# A Nanobody Against an HMG Box Protein: Interface Changes by Trial

## The target and its surface

The target is an HMG box domain-containing protein from the fungus Diversispora epigaea; the sequence shown may be only one domain of it. HMG boxes are small helical folds, many of which bind DNA. The binder is a nanobody, which meets its target mainly through three loops: CDR1, CDR2 and CDR3.

Target sequence: MNSFDTLLANINRNNIHPPPEIEEVLNFFNSKKPMRDYNRCHTYKIFRYSVAKECKRIGEFNAILIGRTTNHLWNTSTSQEKAEYFNLAQRLYKKNKIYPTRRSSERKSITTVI

Starting binder sequence: QVKLEESGGGLVQAGGSLRLSCAASGSTDIIDDMGWFRQAPGKEREFVADIDLVDGSTYYADSVKGRFTIYRDNYKNTVYLQMNSLKPEDTAVYYCNAFVLIEGRDYWGQGTQVTVSS

Predicted structure:
């Protein structure tokens, strides 16, 4: 049994679906780095975060293997499960528009004065 | 841990081109994204470009779209930034970045100077 099949066999889907709470995702992606990249919070990246967290619990840290596993798990997710991640991504986008840049930003004309 | 080494910076006239390289070493199996930030004197470090090493997606700051292209070596942990139509406003120290999603951590290179003269 290869590393991919072993990893898949140990994954608990209940740790991936439903999506994490919005505050968990915000804290993870925005902590300790310049706020710059809405693109890192899009639907697939949030899903990959959930898969990576489960893989870390199992003891797997290889990004390529986690990425392959993420692709497989996404492709076998139901439309409802995918929609829940899409909903979370949309809420994250709206929240970022309401709470502007903290320390740095991709935005070109507006800088938070601190 | 992850170590990043940039190269390819230099002095170039406005309208010219440069290609930056960033080689990753160490625990490269855990890297999700690689990219470039830049910092001009007296300014904050700003995002330039990013490539997702897992799915190949690319992302650009509005100020460089259409002029800069980020791409990777298919078989190595090296990322390139092709910078065309350079402007004096592009003058900065360019830093390579690697993001490790499972750690929630960014790794940084020491930077390479790009100077665009008018």
């Amino acid at each position: 049994m290869n590393s991919f099949d072993t990893l898949l066999a140990n994954i608990n889907r209940n740790n991936i679906h439903p999506p994490p709470e919005i505050e968990e995702v915000l804290n993870f992606f925005n902590s300790k780095k310049p706020m710059r990249d809405y693109n890192r919070c899009h639907t697939y990246k949030i899903f990959r975060y959930s898969v990576a967290k489960e893989c870390k619990r199992i003891g797997e840290f290889n990004a390529i293997l986690i990425g392959r596993t993420t692709n497989h798990l996404w492709n076998t997710s139901t439309s409802q499960e995918k929609a829940e991640y899409f909903n979370l991504a949309q809420r994250l986008y709206k929240k970022n528009k309401i709470y502007p840049t903290r320390r740095s930003s991709e935005r070109k004309s507006i800088t938070t004065v601190i | 841990q992850v170590k990043l080494e940039e190269s390819g910076g230099g002095l170039v006239q406005a309208g010219g081109s440069l290609r930056l390289s960033c080689a990753a070493s160490g625990s490269t199996d855990i890297i999700d994204d690689m990219g470039w930030f830049r910092q001009a004197p007296g300014k904050e470090r700003e995002f330039v470009a990013d490539i997702d090493l897992v799915d190949g997606s690319t992302y650009y700051a509005d100020s460089v779209k259409g002029r800069f292209t980020i791409y990777r070596d298919n078989y190595k942990n090296t990322v390139y930034l092709q910078m065309n139509s350079l402007k004096p406003e592009d003058t900065a120290v360019y830093y390579c970045n690697a993001f490790v999603l499972i750690e929630g951590r960014d790794y940084w290179g020491q930077g390479t100077q790009v100077t665009v003269s008018s």

Numbering is sequential along each chain, not an antibody scheme. The target surface of interest combines helices and loops. It offers aromatic residues (F28, Y44, Y49, F61), small or aliphatic ones (A52, A63, I64, I66) and many positive charges (K32, K33, K45, R48, K56).

Every effect reported here rests on how a structure prediction model rates the interface, so poses and outcomes alike are computed, not measured. Whether any of these designs really binds is unknown. For the starting design, the model settles on no reliable placement. Each trial mutates the baseline, meaning the leading design at that point.

## The CDR2 tip and the loops beside it

Trial 1 makes one mutation in CDR2, D to F at position 55. It comes out ahead in the prediction and becomes the baseline. The binder's F55 now lies against the target's Y44, where D55 had no reliably placed contact. A likely reason is that an aromatic ring suits an aromatic neighbor better than a small charged group does.

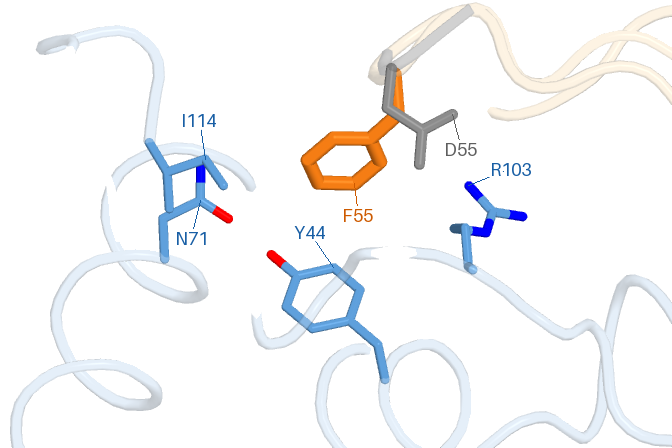
Close-up of D to F at position 55, with the old side chain gray, the new one orange and target residues including Y44 and N71 blue; the old binder is laid onto the new pose. Dashes in these pictures mark polar contacts in a single prediction; the description keeps to bonds found in a majority of the models.

Trial 2 combines I to S at 30 and D to E at 33, both in CDR1, with I to V at 102 in CDR3. Predicted affinity rises by a large margin, and all three mutations are carried forward. I30 had rested on the target's A63; the S30 side chain instead hydrogen-bonds to the backbone of F61. E33 keeps the salt bridge D33 made with K45 and adds R36. V102 trades I66 for A52 and F61, and its own backbone hydrogen-bonds to K56. The binder also resettles, bringing D52 into a salt bridge with R48. The broader polar and charged pairing may help, but the three mutations cannot be separated.

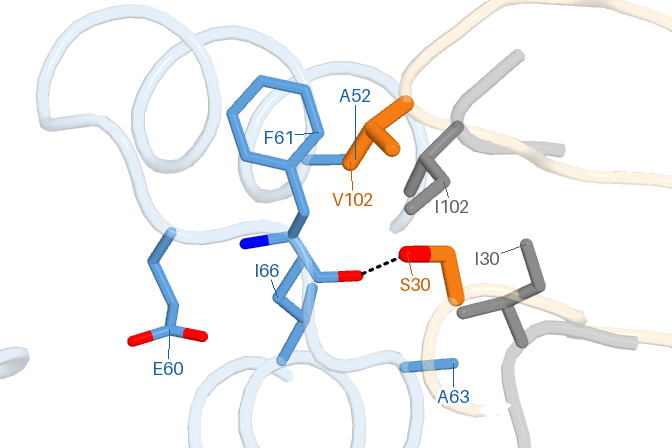
Close-up of I to S at 30 and I to V at 102, with target residues including A52, F61, A63 and I66.

## Hydrophobic side chains of CDR2 and CDR3

Trial 3 places V to F at 54 and Y to A at 59 in CDR2 alongside V to F at 102 in CDR3. The combination is much less likely to bind, by the model, and the baseline stands. V54 had covered the target's A63 and I64, and V102 had touched A52 and F61; Y59 had no lasting contact. None of the three new residues is placed reliably. Phenylalanine is much bulkier than valine, so crowding is one possible cause.

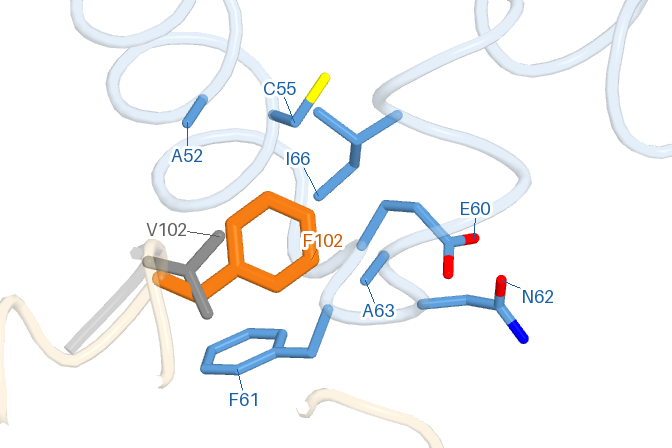
Close-up of V to F at 102, laid onto the earlier design's pose, with target residues including A52, F61 and I66.

Trial 4 pairs F to Y at 55 in CDR2 with G to L at 104 in CDR3. It is predicted to impair binding severely, so neither mutation is kept. In the baseline, F55 sits against the target's Y44, R48 and G67, while G104 makes only slight contact with F28 and K33. In the variant the binder takes a different pose: Y55 meets H42, and L104 reaches F28, Y49, A52, K53 and K56. The hydroxyl that tyrosine adds may suit F55's largely nonpolar setting poorly, but the trial does not isolate it.

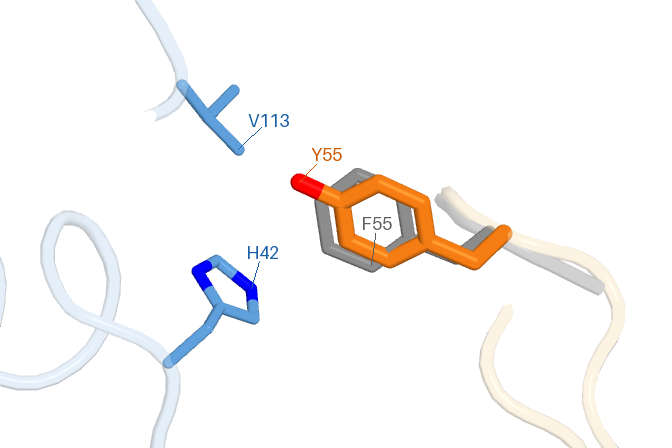
Close-up of F to Y at 55, with the old binder laid onto the new pose and target residues H42 and V113.

Trial 5 joins F to W at 55 with V to A at 102. It falls far behind in the prediction and leaves the baseline unchanged. The contacts of F55 with Y44, R48 and G67, and those of V102 with A52 and F61, give way to no reliable placement. Tryptophan is larger than phenylalanine and alanine smaller than valine, so a poorer fit at either site is plausible.

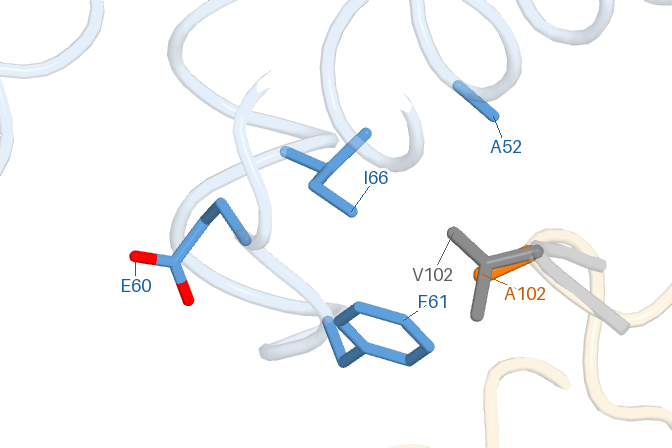
Close-up of V to A at 102, laid onto the earlier design's pose, with target residues including A52, F61 and I66.

Trial 6 changes two neighbors in CDR3, L to Q at 101 and V to H at 102. Predicted affinity falls sharply, and the baseline remains. L101 had rested on the target's F28, R48, Y49 and A52, next to V102's contacts with A52 and F61. Both replacements are more polar, which probably suits this greasy patch less well, and the model finds no dependable pose.

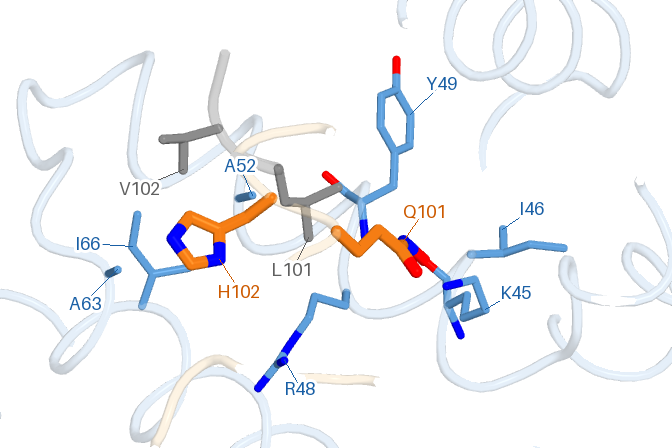
Close-up of L to Q at 101 and V to H at 102, with target residues including R48, Y49, A52 and I66.

## Charge in CDR1 and the leucine of CDR3

Trial 7 makes a single CDR1 mutation, E to K at 33. It is expected to hurt binding badly and is set aside. E33 forms salt bridges with the target's R36 and K45; K33 has no reliable placement. Here the cause is easier to infer: lysine puts a positive charge where the target is already positive, so attraction probably becomes repulsion.

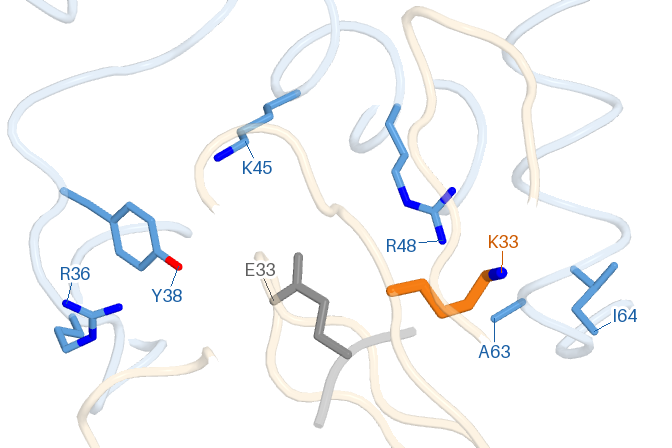
Close-up of E to K at 33, with target residues including R36, K45 and R48.

Trial 8 pairs S to D at 30 in CDR1 with L to S at 101 in CDR3. The pair is far less likely to bind, by the model, and is not kept. S30's hydrogen bond to the backbone of F61 and L101's contacts with F28, R48, Y49 and A52 are no longer reliably modelled. Serine offers much less hydrophobic surface than leucine, a plausible part of the loss, though D30 may contribute too.

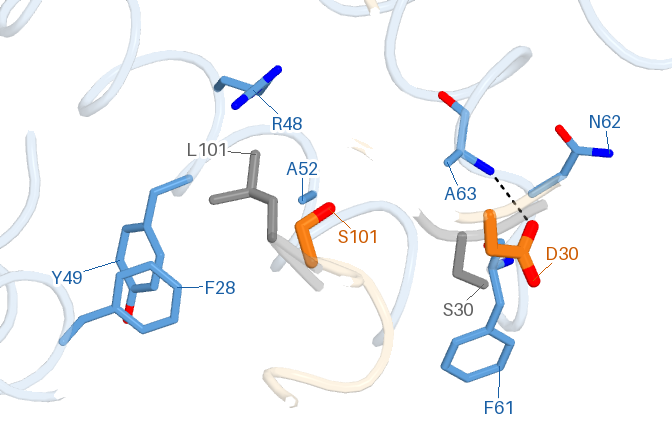
Close-up of S to D at 30 and L to S at 101, with target residues including F28, Y49, A52 and F61.

Trial 9 tests L to F at 101 alone. It comes out behind in the prediction, though not drastically, and the baseline holds. F101 still touches the target's F28, R48 and Y49 and adds F29 and K45, but it loses A52. The contact count does not explain the result; the larger, flatter ring may simply fit less well than leucine.

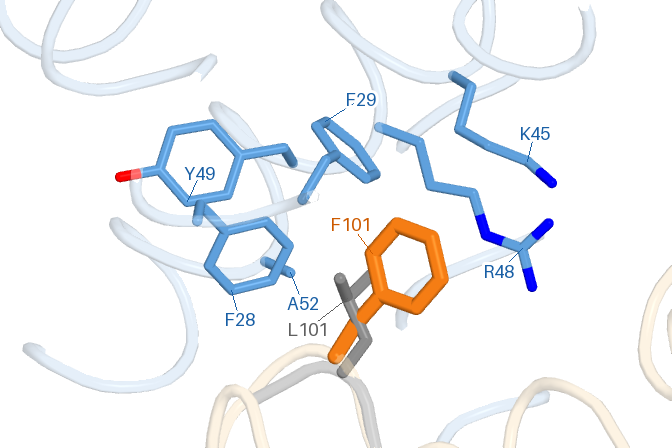
Close-up of L to F at 101, with target residues including F28, F29, K45, Y49 and A52.

## Acidic residues around the CDR2 contact

Trial 10 replaces two CDR1 aspartates, D to Q at 29 and D to Q at 32. The change is predicted to impair binding, and it is dropped. Q29 keeps the backbone-to-backbone hydrogen bond with the target's A63 and gains one to N62. Q32 rests on R48, where D32 had formed a salt bridge, while E33 picks up a salt bridge with R48 and F55 loses its contact there. With gains and losses this mixed, the contacts give no clear reason.

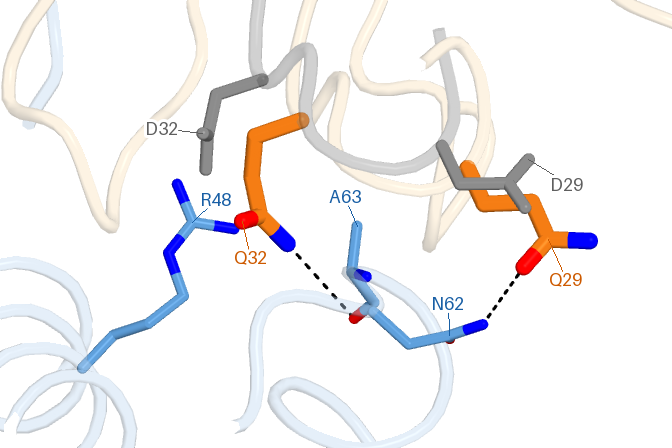
Close-up of D to Q at 29 and 32, with target residues R48, N62 and A63.

Trial 11 combines V to L at 54, F to Y at 55 and L to A at 101. Together they are expected to hurt binding greatly, and the baseline is retained. V54 had covered A63 and I64, F55 had met Y44, R48 and G67, and L101 had met F28, R48, Y49 and A52. No variant contact is reliable. Alanine's smaller hydrophobic surface is one likely weakness among three changes.

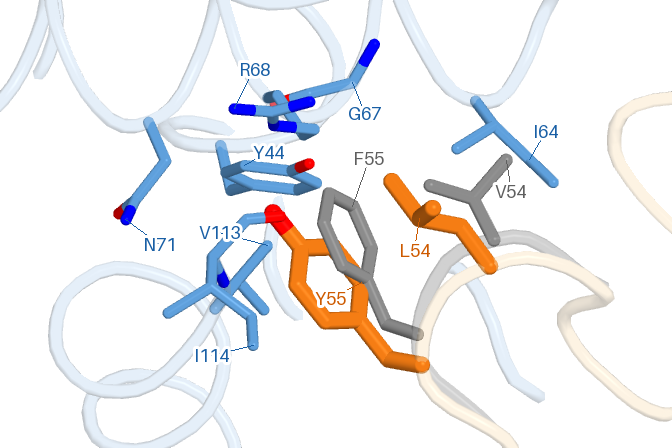
Close-up of V to L at 54 and F to Y at 55, laid onto the earlier design's pose, with target residues including Y44, I64 and G67.

Trial 12 alters CDR2 with D to N at 52 and S to A at 57. By the model, it is much less likely to bind, so neither change is adopted. D52's salt bridge with the target's R48 disappears, and N52 holds no lasting contact. Residue 57 has none before or after. The lost negative charge opposite R48 is therefore the more probable cause, without being proved.

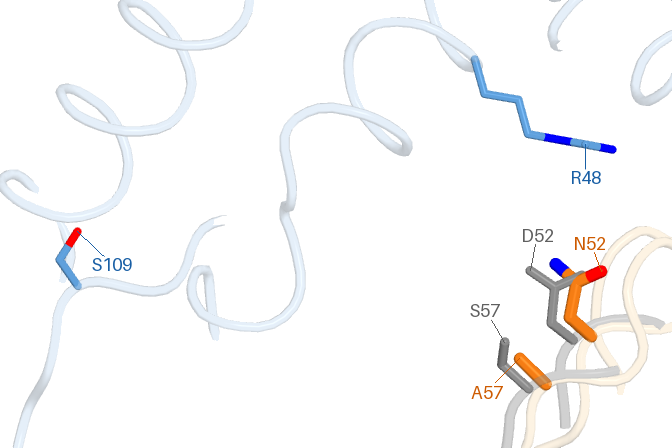
Close-up of D to N at 52 and S to A at 57, with target residues R48 and S109.

Trial 13 pairs F to P at 55 with L to I at 101. Predicted affinity drops steeply, and the baseline stays. I101 still meets F28, R48 and Y49, gaining K45 and losing A52, whereas P55 has no lasting contact. The binder also shifts, giving up D52's salt bridge and the CDR1 hydrogen bonds to F61 and A63. Proline has no aromatic ring to replace F55's contacts, a probable contributor.

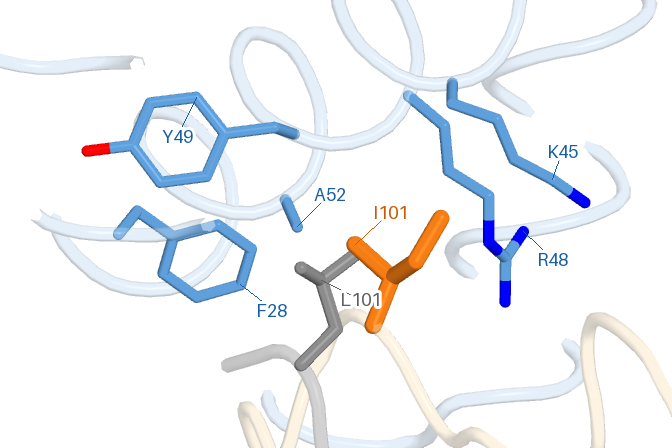
Close-up of L to I at 101, with target residues including F28, K45, Y49 and A52.

Trial 14 brings together D to N at 50 and F to S at 55 in CDR2 and D to G at 106 in CDR3. The set lands far behind in the prediction and is rejected. D50 had only marginal contact with the target's R36, F55 had its contacts with Y44, R48 and G67, and D106 had salt bridges with K33 and R36. None is reliably replaced. Small, polar serine cannot supply F55's aromatic surface, which may account for part of the fall.

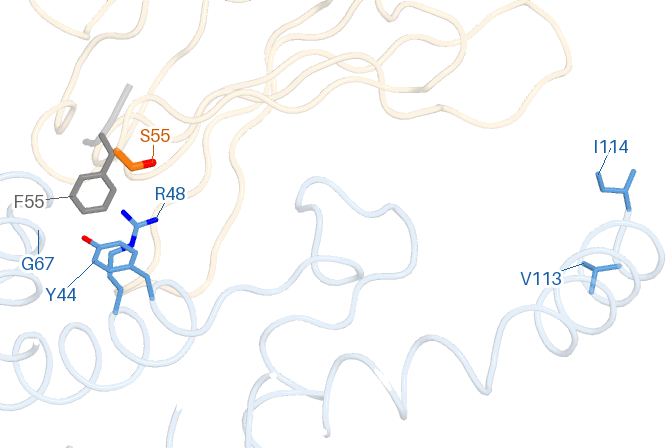
Close-up of F to S at 55, with target residues including Y44, R48 and G67.

## The CDR1 edge and the end of CDR3

Trial 15 returns to the CDR1 aspartates with D to S at 29 and D to S at 32. This version is predicted to improve binding and becomes the baseline. S29 keeps the backbone hydrogen bond with the target's A63, while S32 only grazes R48 and A63, without D32's salt bridge. As the binder shifts, V102 gains K56 and I66, and E103 reaches F61. Serine is smaller than glutamine, which may let CDR1 settle more easily, but the contacts do not settle the matter.

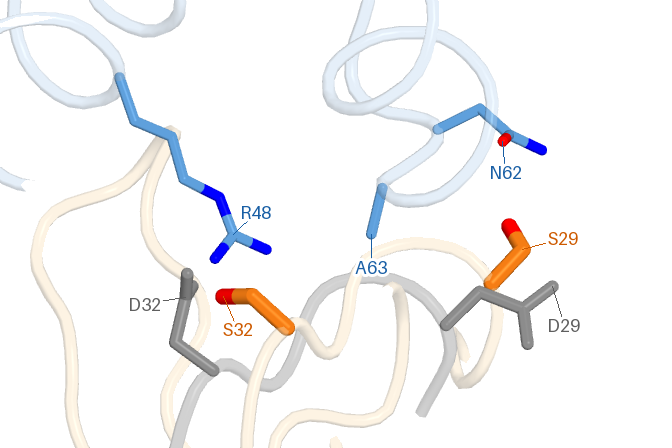
Close-up of D to S at 29 and 32, with target residues R48, N62 and A63.

Trial 16 joins two CDR3 mutations, G to L at 104 and D to N at 106. It is more likely to bind, by the model, and both are carried forward. L104 now covers the target's F28 and Y49, where G104 had only brushed F28. D106 had lain against K32; the N106 side chain hydrogen-bonds to the backbone of S31. E33 loses its salt bridge with K45. Leucine's added hydrophobic surface beside two aromatics probably helps, though N106 shares the credit.

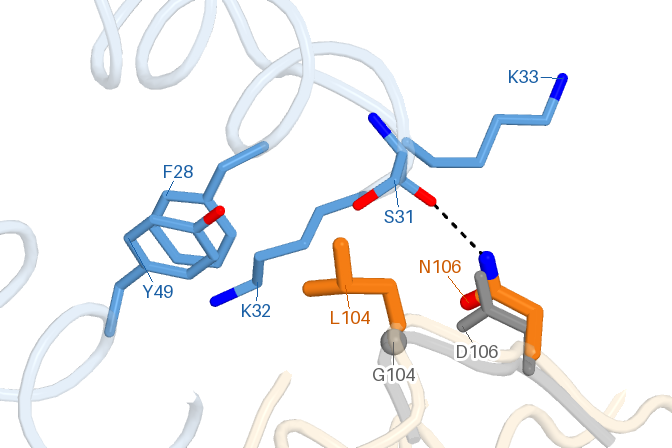
Close-up of G to L at 104 and D to N at 106, with target residues including F28, S31, K32 and Y49.

## CDR2 and its flanks

Trial 17 combines E to D at 33 in CDR1 with V to Y at 54 and Y to S at 59 in CDR2. It is predicted to impair binding severely and is discarded. The acid at 33 exchanges a salt bridge with K32 for one with R48. Y54 keeps I64 and gains G67 and R68 but leaves A63, and F55 loses R48 and G67. S59 adds almost nothing. Tyrosine's bulk may disturb its neighbor F55, though the trial cannot confirm it.

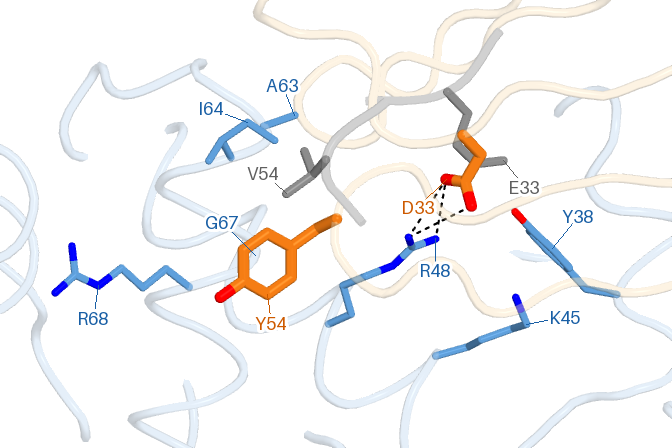
Close-up of E to D at 33 and V to Y at 54, with target residues including R48, A63, I64 and G67.

Trial 18 tests D to E at 52 with F to D at 55. The pair comes out behind in the prediction, and the baseline is kept. E52 holds the salt bridge with R48 and adds K45, yet D55 has no lasting contact where F55 had met Y44, R48, G67 and N71. Losing the aromatic surface at 55 is the likelier cost, although E52 is not tested alone.

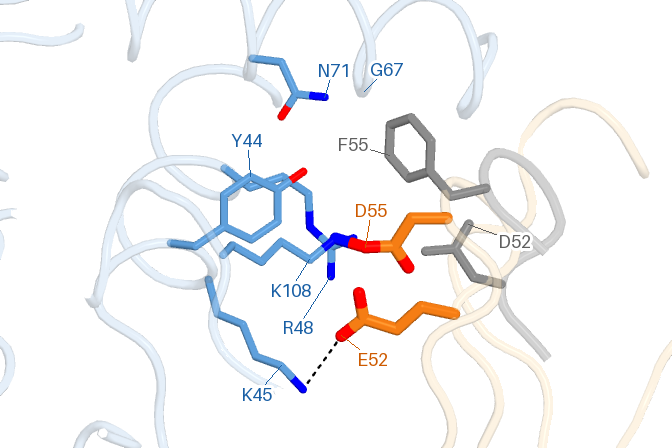
Close-up of D to E at 52 and F to D at 55, with target residues including Y44, K45, R48 and G67.

Trial 19 groups S to D at 30 in CDR1 with V to P at 54 and Y to R at 59 in CDR2. Predicted affinity falls heavily, and the baseline is unchanged. S30 had touched F61, V54 had covered A63 and I64, and Y59 had no lasting contact; none of the replacements is placed reliably. R59 adds positive charge near an already positive target, one possible cause among three.

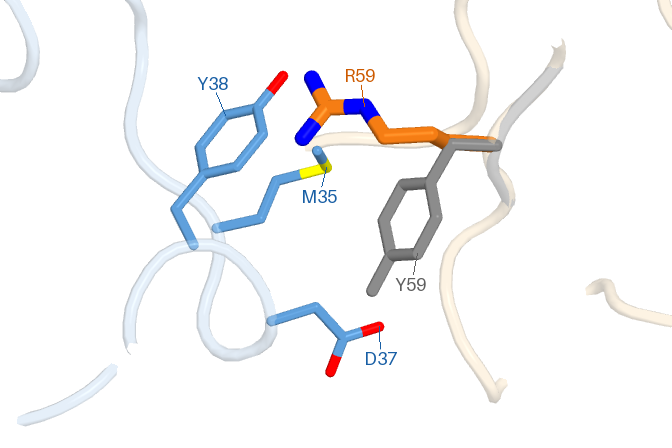
Close-up of Y to R at 59, laid onto the earlier design's pose, with target residues M35, D37 and Y38.

## The final design

The leading design is the one from trial 16, predicted to be far better than the start. It differs from it by S29, S30, S32, E33, F55, V102, L104 and N106, and its modelled interface is confident.

Final binder sequence: QVKLEESGGGLVQAGGSLRLSCAASGSTSSISEMGWFRQAPGKEREFVADIDLVFGSTYYADSVKGRFTIYRDNYKNTVYLQMNSLKPEDTAVYYCNAFVLVELRNYWGQGTQVTVSS

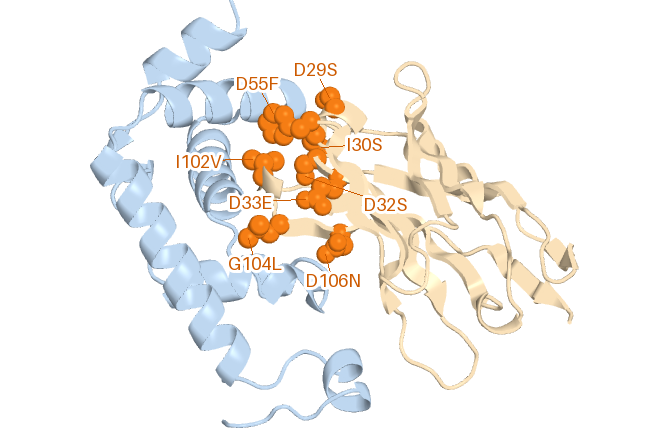
The whole final complex, with the target pale blue, the binder pale orange and the side chains that differ from the start shown as orange spheres.

## What this target wants from a binder

The predictions favor a hydrophobic core with acidic groups beside it. At position 55, phenylalanine serves the surface around Y44, R48, G67 and N71; tyrosine, tryptophan, serine, proline and aspartate all appear in weaker designs, though aspartate's disadvantage is the only one seen in isolation. Leucine at 101 suits F28, R48, Y49 and A52. Phenylalanine there is worse on its own, and smaller or polar replacements fail only in combinations. Valine at 54 and 102 is favored over every alternative tried after it, but always with other changes present. Leucine at 104 helps alongside N106, not alongside Y55.

Around that core, an acid at 33 suits the target's lysines and arginines, and lysine there is clearly to be avoided. Glutamate has the better record than aspartate, without a clean test. Aspartate at 52 pairs with R48 and is best kept. Negative charge is not useful everywhere, however: serines at 29 and 32 are favored over aspartates, and serine at 30 over aspartate, the last only in mixed trials. The model's preference is for moderate hydrophobic side chains against the greasy patch, acids only where they meet a positive partner, and no added positive charge.